Student: Which surface does this antibody Fv cover on its target, a Sporosarcina sequence labelled ubiquitin?

Target: MYVEVTIDVKKYGAEEFDLRLSDLHTLKKLIDIAWQVRSISEKQREGHWIRVVNKNKAYPGYLTLAECGITTGDRVEVM

Starting binder: VH: QVQLQQSGPELVRPGVSVKISCKGSGYTSTEDYYHWVKQSHAESLEWIGVIKADGSFVNYNQKFKDKATMTVDISSSTAYLELARLTSEDSAIYYCARMLFGTDYFSYWGQGTLVTVSS VL: DIVMTQTPKFLLVSAGDKVTITCKASQSIDGDVTWYQQKPGQSPKLLIYYASNRYAGVPDRFTGSGYGTDFTFTISTVQAEDLAVYFCQQVEGTPLTFGGGTKVEIK

Predicted complex (target, then binder):
């Protein structure tokens, strides 16, 4: 299933953006896309954790969006 | 400083269930995750699943979804693994491991619980 | 599932030898490999994370390298206390999976 989420990369000095992707992708893949879209040069932090801001829940990068219950309209912060 | 103490060995007949405990002590956080790992023999480690220490999230290896149930008791800092309808194929050492918030590796491991299912 | 193919299964070496263990992933996992040591009668112990980072307190004779599908774990000068089974683990995706292990014995 495709979902549309807001990606917050403010900790890395980059503007947020909206992304539409399959919820079968891992959170690490989501982070990889964010690095490409925003040309972030910093190394990704270990564990590739994200926080679902509107739900206040954090997850490691090896889980999929579907496994974390991430749906359209969620705001995800790269930690 | 984190220590994980597992319950003692189990010798059981086929068809029964067992519940293994894993008590955490030292610095612990409900943001951490417990993982459970099965070791059938010296060269066979299988990931059973993960449960958040606050009990709000579980994810199972599909191979174990009908065999294993993971729970936590926040007040005692104890994770549990229940194994249902045991067969000889379930005979193994079962480990709990703690994954600290912000990491993806298993920093602390319990001593293991030997489960022996008589044939 | 991502399959981790670990070789060799067994090594008999002398103290002071270099030990090399490899893991090959069935798909790219970037650097998402973790290495564990399990001494006889003990639980696994974390040595290396994200392919090449030594965990706190791990001696520098233990190193890891690799990216993508091919990963290497090395003990530069093996000690008698390094007698153990060594496992790789991928942490790229669920289910998390382990290599089949490498038993290292010291003669």
């Amino acid at each position: 299933m495709y979902v549309e989420v807001t990606i917050d990369v403010k900790k890395y000095g980059a503007e947020e953006f909206d992304l539409r992707l399959s919820d079968l992708h891992t959170l690490k893949k989501l982070i990889d896309i964010a690095w490409q879209v925003r040309s972030i040069s910093e190394k990704q932090r270990e564990g590739h954790w994200i926080r679902v801001v509107n739900k206040n829940k954090a997850y490691p990068g090896y889980l999929t969006l579907a496994e974390c219950g991430i749906t359209t309209g969620d705001r995800v912060e790269v930690m | 400083q984190v220590q994980l103490q597992q319950s003692g060995p189990e010798l059981v007949r086929p068809g029964v269930s067992v519940k293994i405990s894993c008590k955490g002590s030292g610095y612990t956080s409900t943001e951490d995750y417990y993982h459970w790992v099965k070791q059938s023999h010296a060269e066979s480690l299988e990931w059973i699943g993960v449960i958040k220490a606050d009990g709000s999230f579980v994810n199972y290896n599909q191979k174990f979804k009908d065999k294993a149930t993971m729970t936590v008791d926040i007040s005692s800092s104890t994770a549990y693994l229940e194994l249902a309808r045991l067969t000889s194929e379930d005979s193994a050492i079962y480990y709990c491991a703690r994954m600290l918030f912000g990491t993806d590796y298993f920093s602390y491991w319990g001593q293991g619980t030997l489960v022996t299912v008589s044939s | 599932d991502i399959v981790m193919t670990q070789t060799p299964k067994f090594l008999l070496v002398s103290a002071g030898d270099k030990v090399t263990i490899t893991c090959k992933a069935s798909q790219s996992i970037d650097g998402d490999v973790t290495w564990y040591q399990q001494k006889p009668g003990q639980s696994p112990k974390l040595l290396i994370y994200y392919a090449s980072n030594r965990y706190a307190g791990v001696p520098d004779r233990f190193t890891g390298s690799g990216y993508g599908t091919d990963f290497t774990f090395t003990i530069s000068t093996v000690q008698a206390e390094d007698l153990a089974v060594y496992f790789c683990q991928q942490v790229e995706g669920t289910p998390l999976t382990f290599g089949g292990g490498t038993k290292v014995e010291i003669k």

Tutor: It covers a patch of loops, strands and helices where aromatic side chains lie among charged ones. All structures and binding effects here are predicted from modelled interfaces, not measured. Numbering runs sequentially along each chain, without an antibody scheme.

Student: How does lysine in place of light-chain Gly93 affect binding strength?

Tutor: Predicted strength is essentially unaffected. In CDR-L3, glycine grazes target Tyr62, whereas lysine rests against target Thr26, and light-chain Thr94 gains a backbone hydrogen bond to Tyr62. These contacts bring no evident benefit, so the starting design remains the running best.

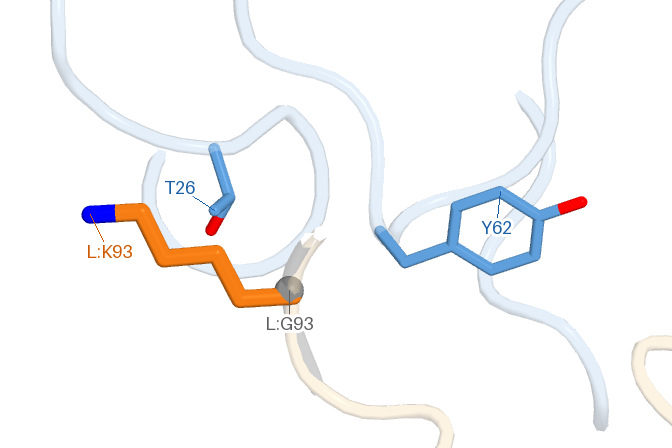
Lysine (orange) in place of light-chain Gly93 (gray), with target Thr26 and Tyr62 (blue). In every panel, a dashed line is a polar contact in that particular model; the text counts only contacts that most of the models share.

Student: With alanine in place of heavy-chain Phe101, does the binder hold on more firmly?

Tutor: No, less firmly in the prediction. This CDR-H3 ring lies against target Trp49, Ala58 and Met79, while alanine reaches only Trp49, probably leaving hydrophobic surface uncovered. Heavy-chain Tyr105 also loses its hydrogen bond to target Glu46.

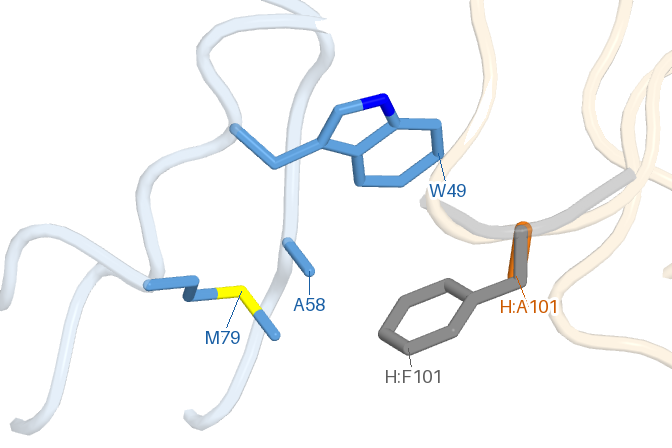
Alanine in place of heavy-chain Phe101, with target Trp49, Ala58 and Met79.

Student: What is your verdict on valine in place of heavy-chain Phe101, with threonine in place of light-chain Gly93?

Tutor: Very unfavourable; predicted binding drops sharply. Valine keeps only target Trp49, and threonine just brushes target Thr26 and Tyr62. Elsewhere, a hydrogen bond to target Lys57 appears, but contacts with target Lys28, Glu46 and Tyr62 are lost. The missing ring plausibly contributes, though neither edit is isolated.

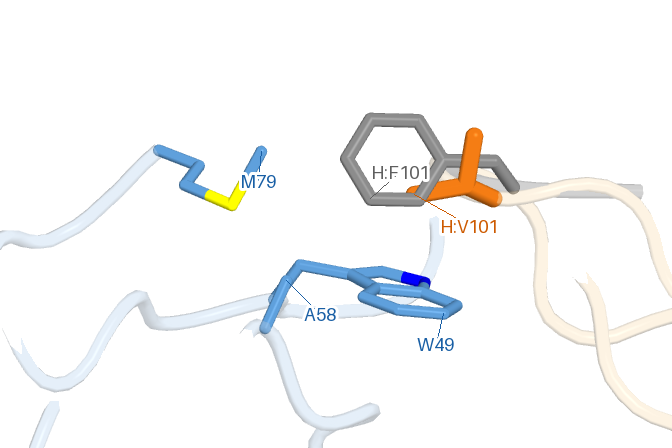
Valine in place of heavy-chain Phe101, with target Trp49, Ala58 and Met79.

Student: Describe the change in predicted affinity with tyrosine in place of light-chain Thr94.

Tutor: Predicted affinity falls steeply. Threonine sits against target Tyr62 and hydrogen-bonds to target Glu67. Tyrosine may be too bulky there, but the variant cannot be placed reliably, so its contacts are unknown.

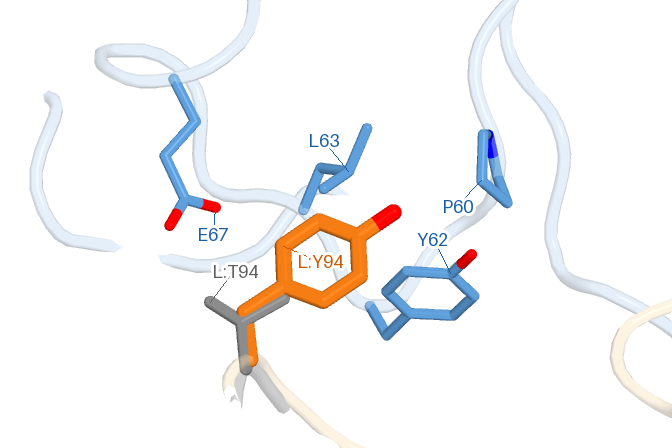
Tyrosine in place of light-chain Thr94, overlaid on the earlier pose, with target Pro60, Tyr62, Leu63 and Glu67.

Student: Any binding penalty from leucine in place of heavy-chain Phe101?

Tutor: Yes, a predicted penalty. Leucine retains target Trp49 but loses Ala58 and Met79, suggesting that hydrophobicity alone cannot replace the ring's reach and flat face. No edit so far is kept.

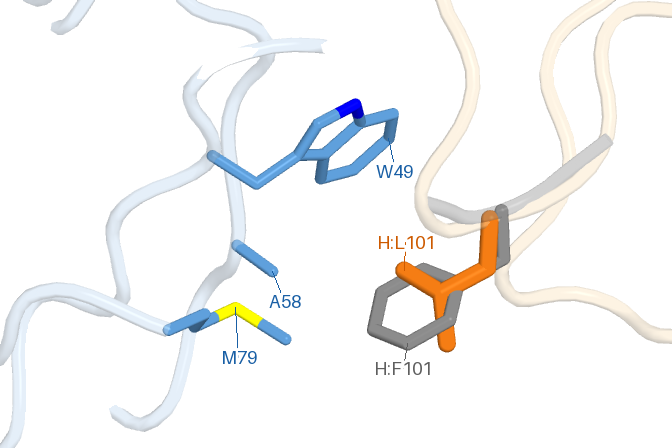
Leucine in place of heavy-chain Phe101, with target Trp49, Ala58 and Met79.

Student: If the binder carries asparagine in place of light-chain Gly31 and arginine in place of light-chain Tyr49, does binding get stronger?

Tutor: Yes, it is predicted to strengthen, making this the running best. Light-chain position 31 makes no lasting contact either way. The framework tyrosine only skims target Glu46, whereas arginine forms a salt bridge with it. Light-chain Asp32 gains a salt bridge to target Lys28, and light-chain Tyr50 engages target Glu46 and the Gly47 backbone. Meanwhile, heavy-chain Met99 leaves target Trp49, and heavy-chain Tyr105 loses its hydrogen bond. Charge pairing is a plausible reason for the gain, but the credit belongs to both edits together.

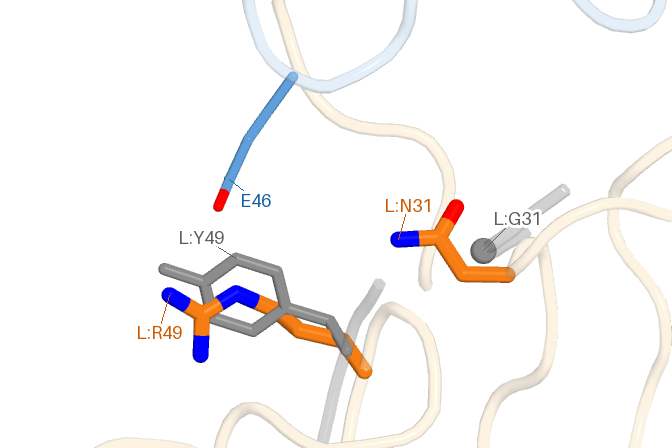
Arginine in place of light-chain Tyr49 and asparagine in place of light-chain Gly31, with target Glu46.

Student: What impact does aspartate in place of heavy-chain Glu31 have?

Tutor: Computed binding strength is about the same. Neither acid makes steady contact from this CDR-H1 position, which probably explains why length matters little. Glutamate stays.

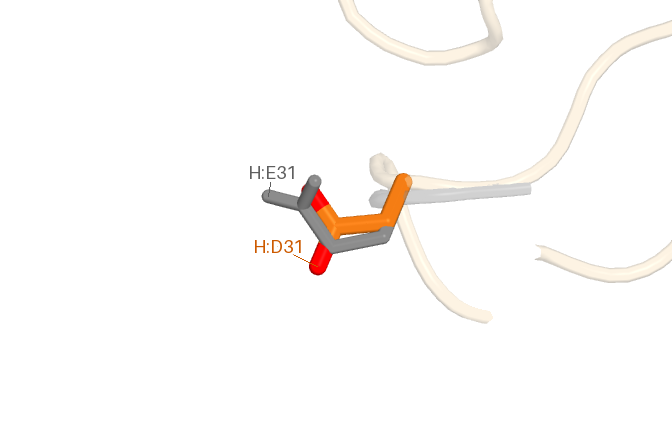
Aspartate in place of heavy-chain Glu31.

Student: Does leucine in place of light-chain Val33 give a firmer hold?

Tutor: No, the modelled hold is about as firm as before. Neither residue engages the target consistently from this spot in CDR-L1, and valine stays.

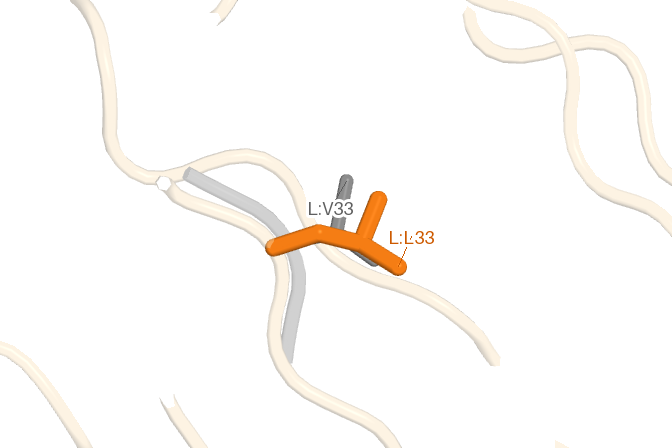
Leucine in place of light-chain Val33.

Student: How do you judge histidine in place of heavy-chain Phe57, with aspartate in place of heavy-chain Gly102?

Tutor: Unfavourable; predicted binding goes far down, and both are dropped. In CDR-H2, phenylalanine covers target Tyr59 and Leu63. Histidine keeps Tyr59 and hydrogen-bonds to the target Glu67 backbone, but loses Leu63. Aspartate trades glycine's glancing contacts for a salt bridge to target Arg45. Further polar links form with target Lys57 and Ala58, while heavy-chain Phe101 slips off Ala58. The added polar contacts apparently cannot repay the lost packing, or perhaps the loss of glycine's flexibility.

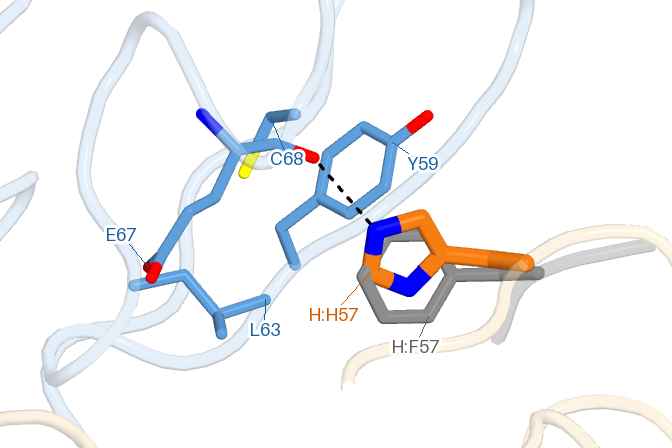
Histidine in place of heavy-chain Phe57, with target Tyr59, Leu63, Glu67 and Cys68.

Student: What happens to predicted affinity with arginine in place of light-chain Leu96?

Tutor: Predicted affinity falls, so leucine stays. Both residues lie against target Tyr62, but with arginine, heavy-chain His35 loses its hydrogen bond to that tyrosine. Some packing against target Pro60 and Lys28 also goes. A long, charged side chain may unsettle its neighbours here.

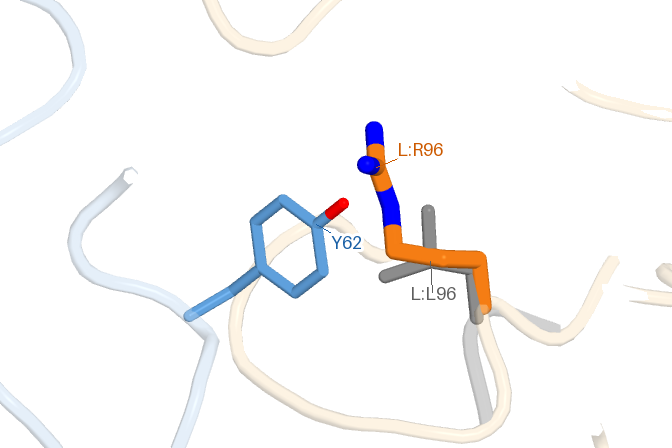
Arginine in place of light-chain Leu96, with target Tyr62.

Student: Is there any penalty for valine in place of heavy-chain Phe101, with alanine in place of heavy-chain Tyr105?

Tutor: Yes, predicted binding weakens, and neither is kept. Valine again misses target Ala58 and Met79, and alanine gives up a faint contact with target Glu46. Polar links to target Lys57 and Ala58 appear, but light-chain Arg49 loses its salt bridge. Either edit could contribute.

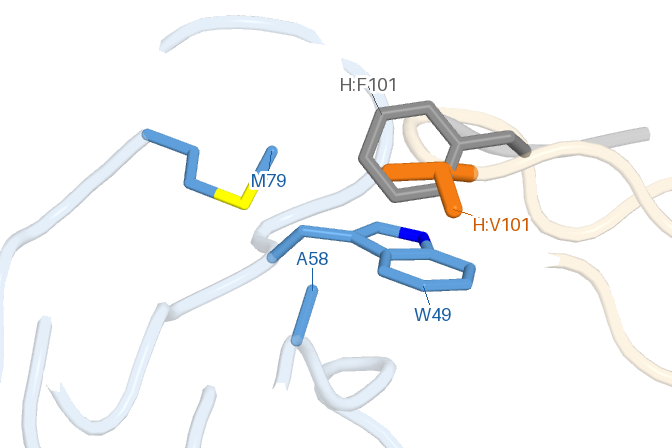
Valine in place of heavy-chain Phe101, with target Trp49, Ala58 and Met79.

Student: With phenylalanine in place of heavy-chain Tyr33 and glutamate in place of light-chain Asp32, does binding get stronger?

Tutor: Yes, it is expected to, and both join the running best. In CDR-H1, phenylalanine keeps target Trp49 but loses tyrosine's contact with Pro60 and its hydrogen bond to the Ala58 backbone. In CDR-L1, the longer glutamate still leans on target Lys28, exchanging that salt bridge for a hydrogen bond to target His48. These contacts do not readily explain the gain.

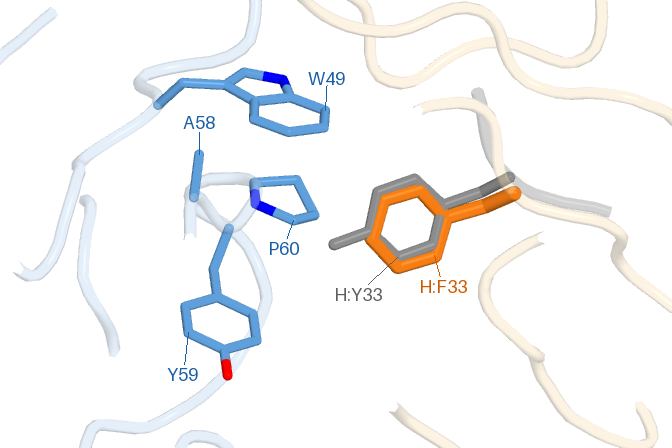
Phenylalanine in place of heavy-chain Tyr33, with target Trp49, Ala58, Tyr59 and Pro60.

Student: Identify the impact of leucine in place of heavy-chain Asn59, with tryptophan in place of heavy-chain Met99.

Tutor: Predicted binding strength decreases greatly, so neither is retained. Leucine touches target Glu67 but cannot reproduce asparagine's hydrogen bond. Tryptophan, like methionine, meets target Tyr62, but heavy-chain Asp104 leaves that ring and sits near the like-charged target Glu46. Both crowding and the missing hydrogen bond may matter in this trial.

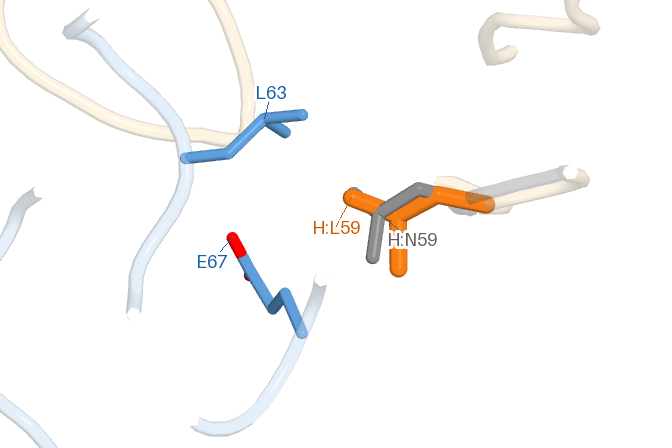
Leucine in place of heavy-chain Asn59, with target Leu63 and Glu67.

Student: Is the hold firmer with histidine in place of heavy-chain Phe57 and threonine in place of light-chain Leu96?

Tutor: No, it is predicted to be far less firm, and the running best stands. The original residues supply nonpolar contact with target Tyr59, Leu63 and Tyr62. Smaller, more polar replacements may fit poorly, but there is no dependable pose to confirm that.

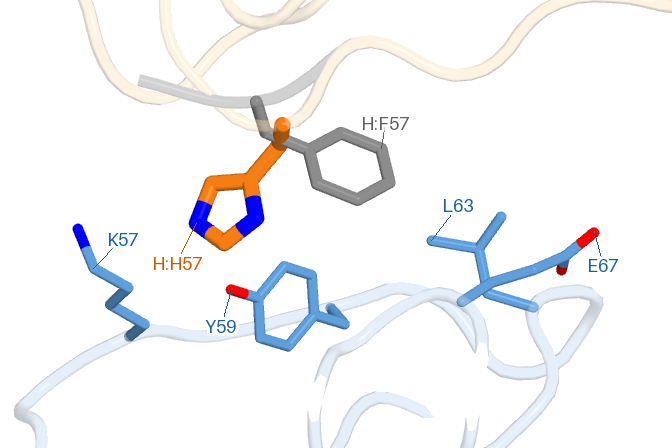
Histidine in place of heavy-chain Phe57, overlaid on the earlier pose, with target Lys57, Tyr59, Leu63 and Glu67.

Student: What verdict do you give glutamine in place of heavy-chain Met99?

Tutor: Favourable; predicted binding goes up, and the edit is kept. Glutamine preserves methionine's packing against target Tyr62 and adds a hydrogen bond to it, while heavy-chain Phe33 regains target Pro60. An amide of similar size seems well suited to a tyrosine, which offers both a ring and a hydroxyl.

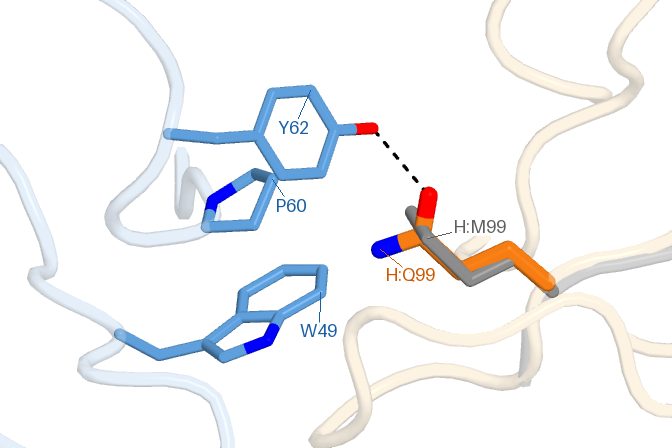
Glutamine in place of heavy-chain Met99, with target Trp49, Pro60 and Tyr62.

Student: Which design is best overall?

Tutor: The one carrying heavy-chain Phe33 and Gln99 with light-chain Asn31, Glu32 and Arg49. Its interface is confidently modelled, and its predicted binding is far better than the starting design's.

Final binder: VH: QVQLQQSGPELVRPGVSVKISCKGSGYTSTEDFYHWVKQSHAESLEWIGVIKADGSFVNYNQKFKDKATMTVDISSSTAYLELARLTSEDSAIYYCARQLFGTDYFSYWGQGTLVTVSS VL: DIVMTQTPKFLLVSAGDKVTITCKASQSIDNEVTWYQQKPGQSPKLLIRYASNRYAGVPDRFTGSGYGTDFTFTISTVQAEDLAVYFCQQVEGTPLTFGGGTKVEIK

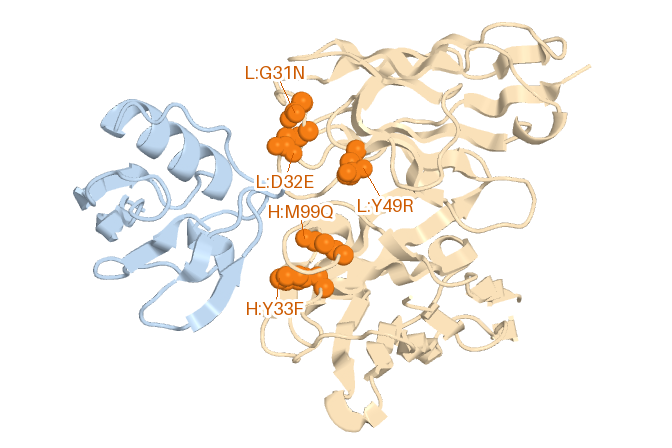
The final complex, with the target pale blue, the binder pale orange and the changed side chains as orange spheres.

Student: So what does this target want from a binder?

Tutor: The predictions favour aromatic rings on its hydrophobic surface: heavy-chain Phe101 across target Trp49, Ala58 and Met79 and, on evidence from paired edits, heavy-chain Phe57 on target Tyr59 and Leu63 and heavy-chain Phe33 on target Trp49 and Pro60. Around target Tyr62 and Glu67, they favour modestly sized hydrogen-bonding partners, namely heavy-chain His35, Asn59 and Gln99 and light-chain Thr94, beside nonpolar light-chain Leu96. Complementary charges also appear useful, with light-chain Arg49 facing target Glu46 and light-chain Glu32 near target Lys28 and His48, though neither is tested alone.

They disfavour shrinking heavy-chain Phe101, putting a bulky ring at light-chain position 94 or arginine at light-chain position 96, and giving up hydrophobic packing for extra polar contacts.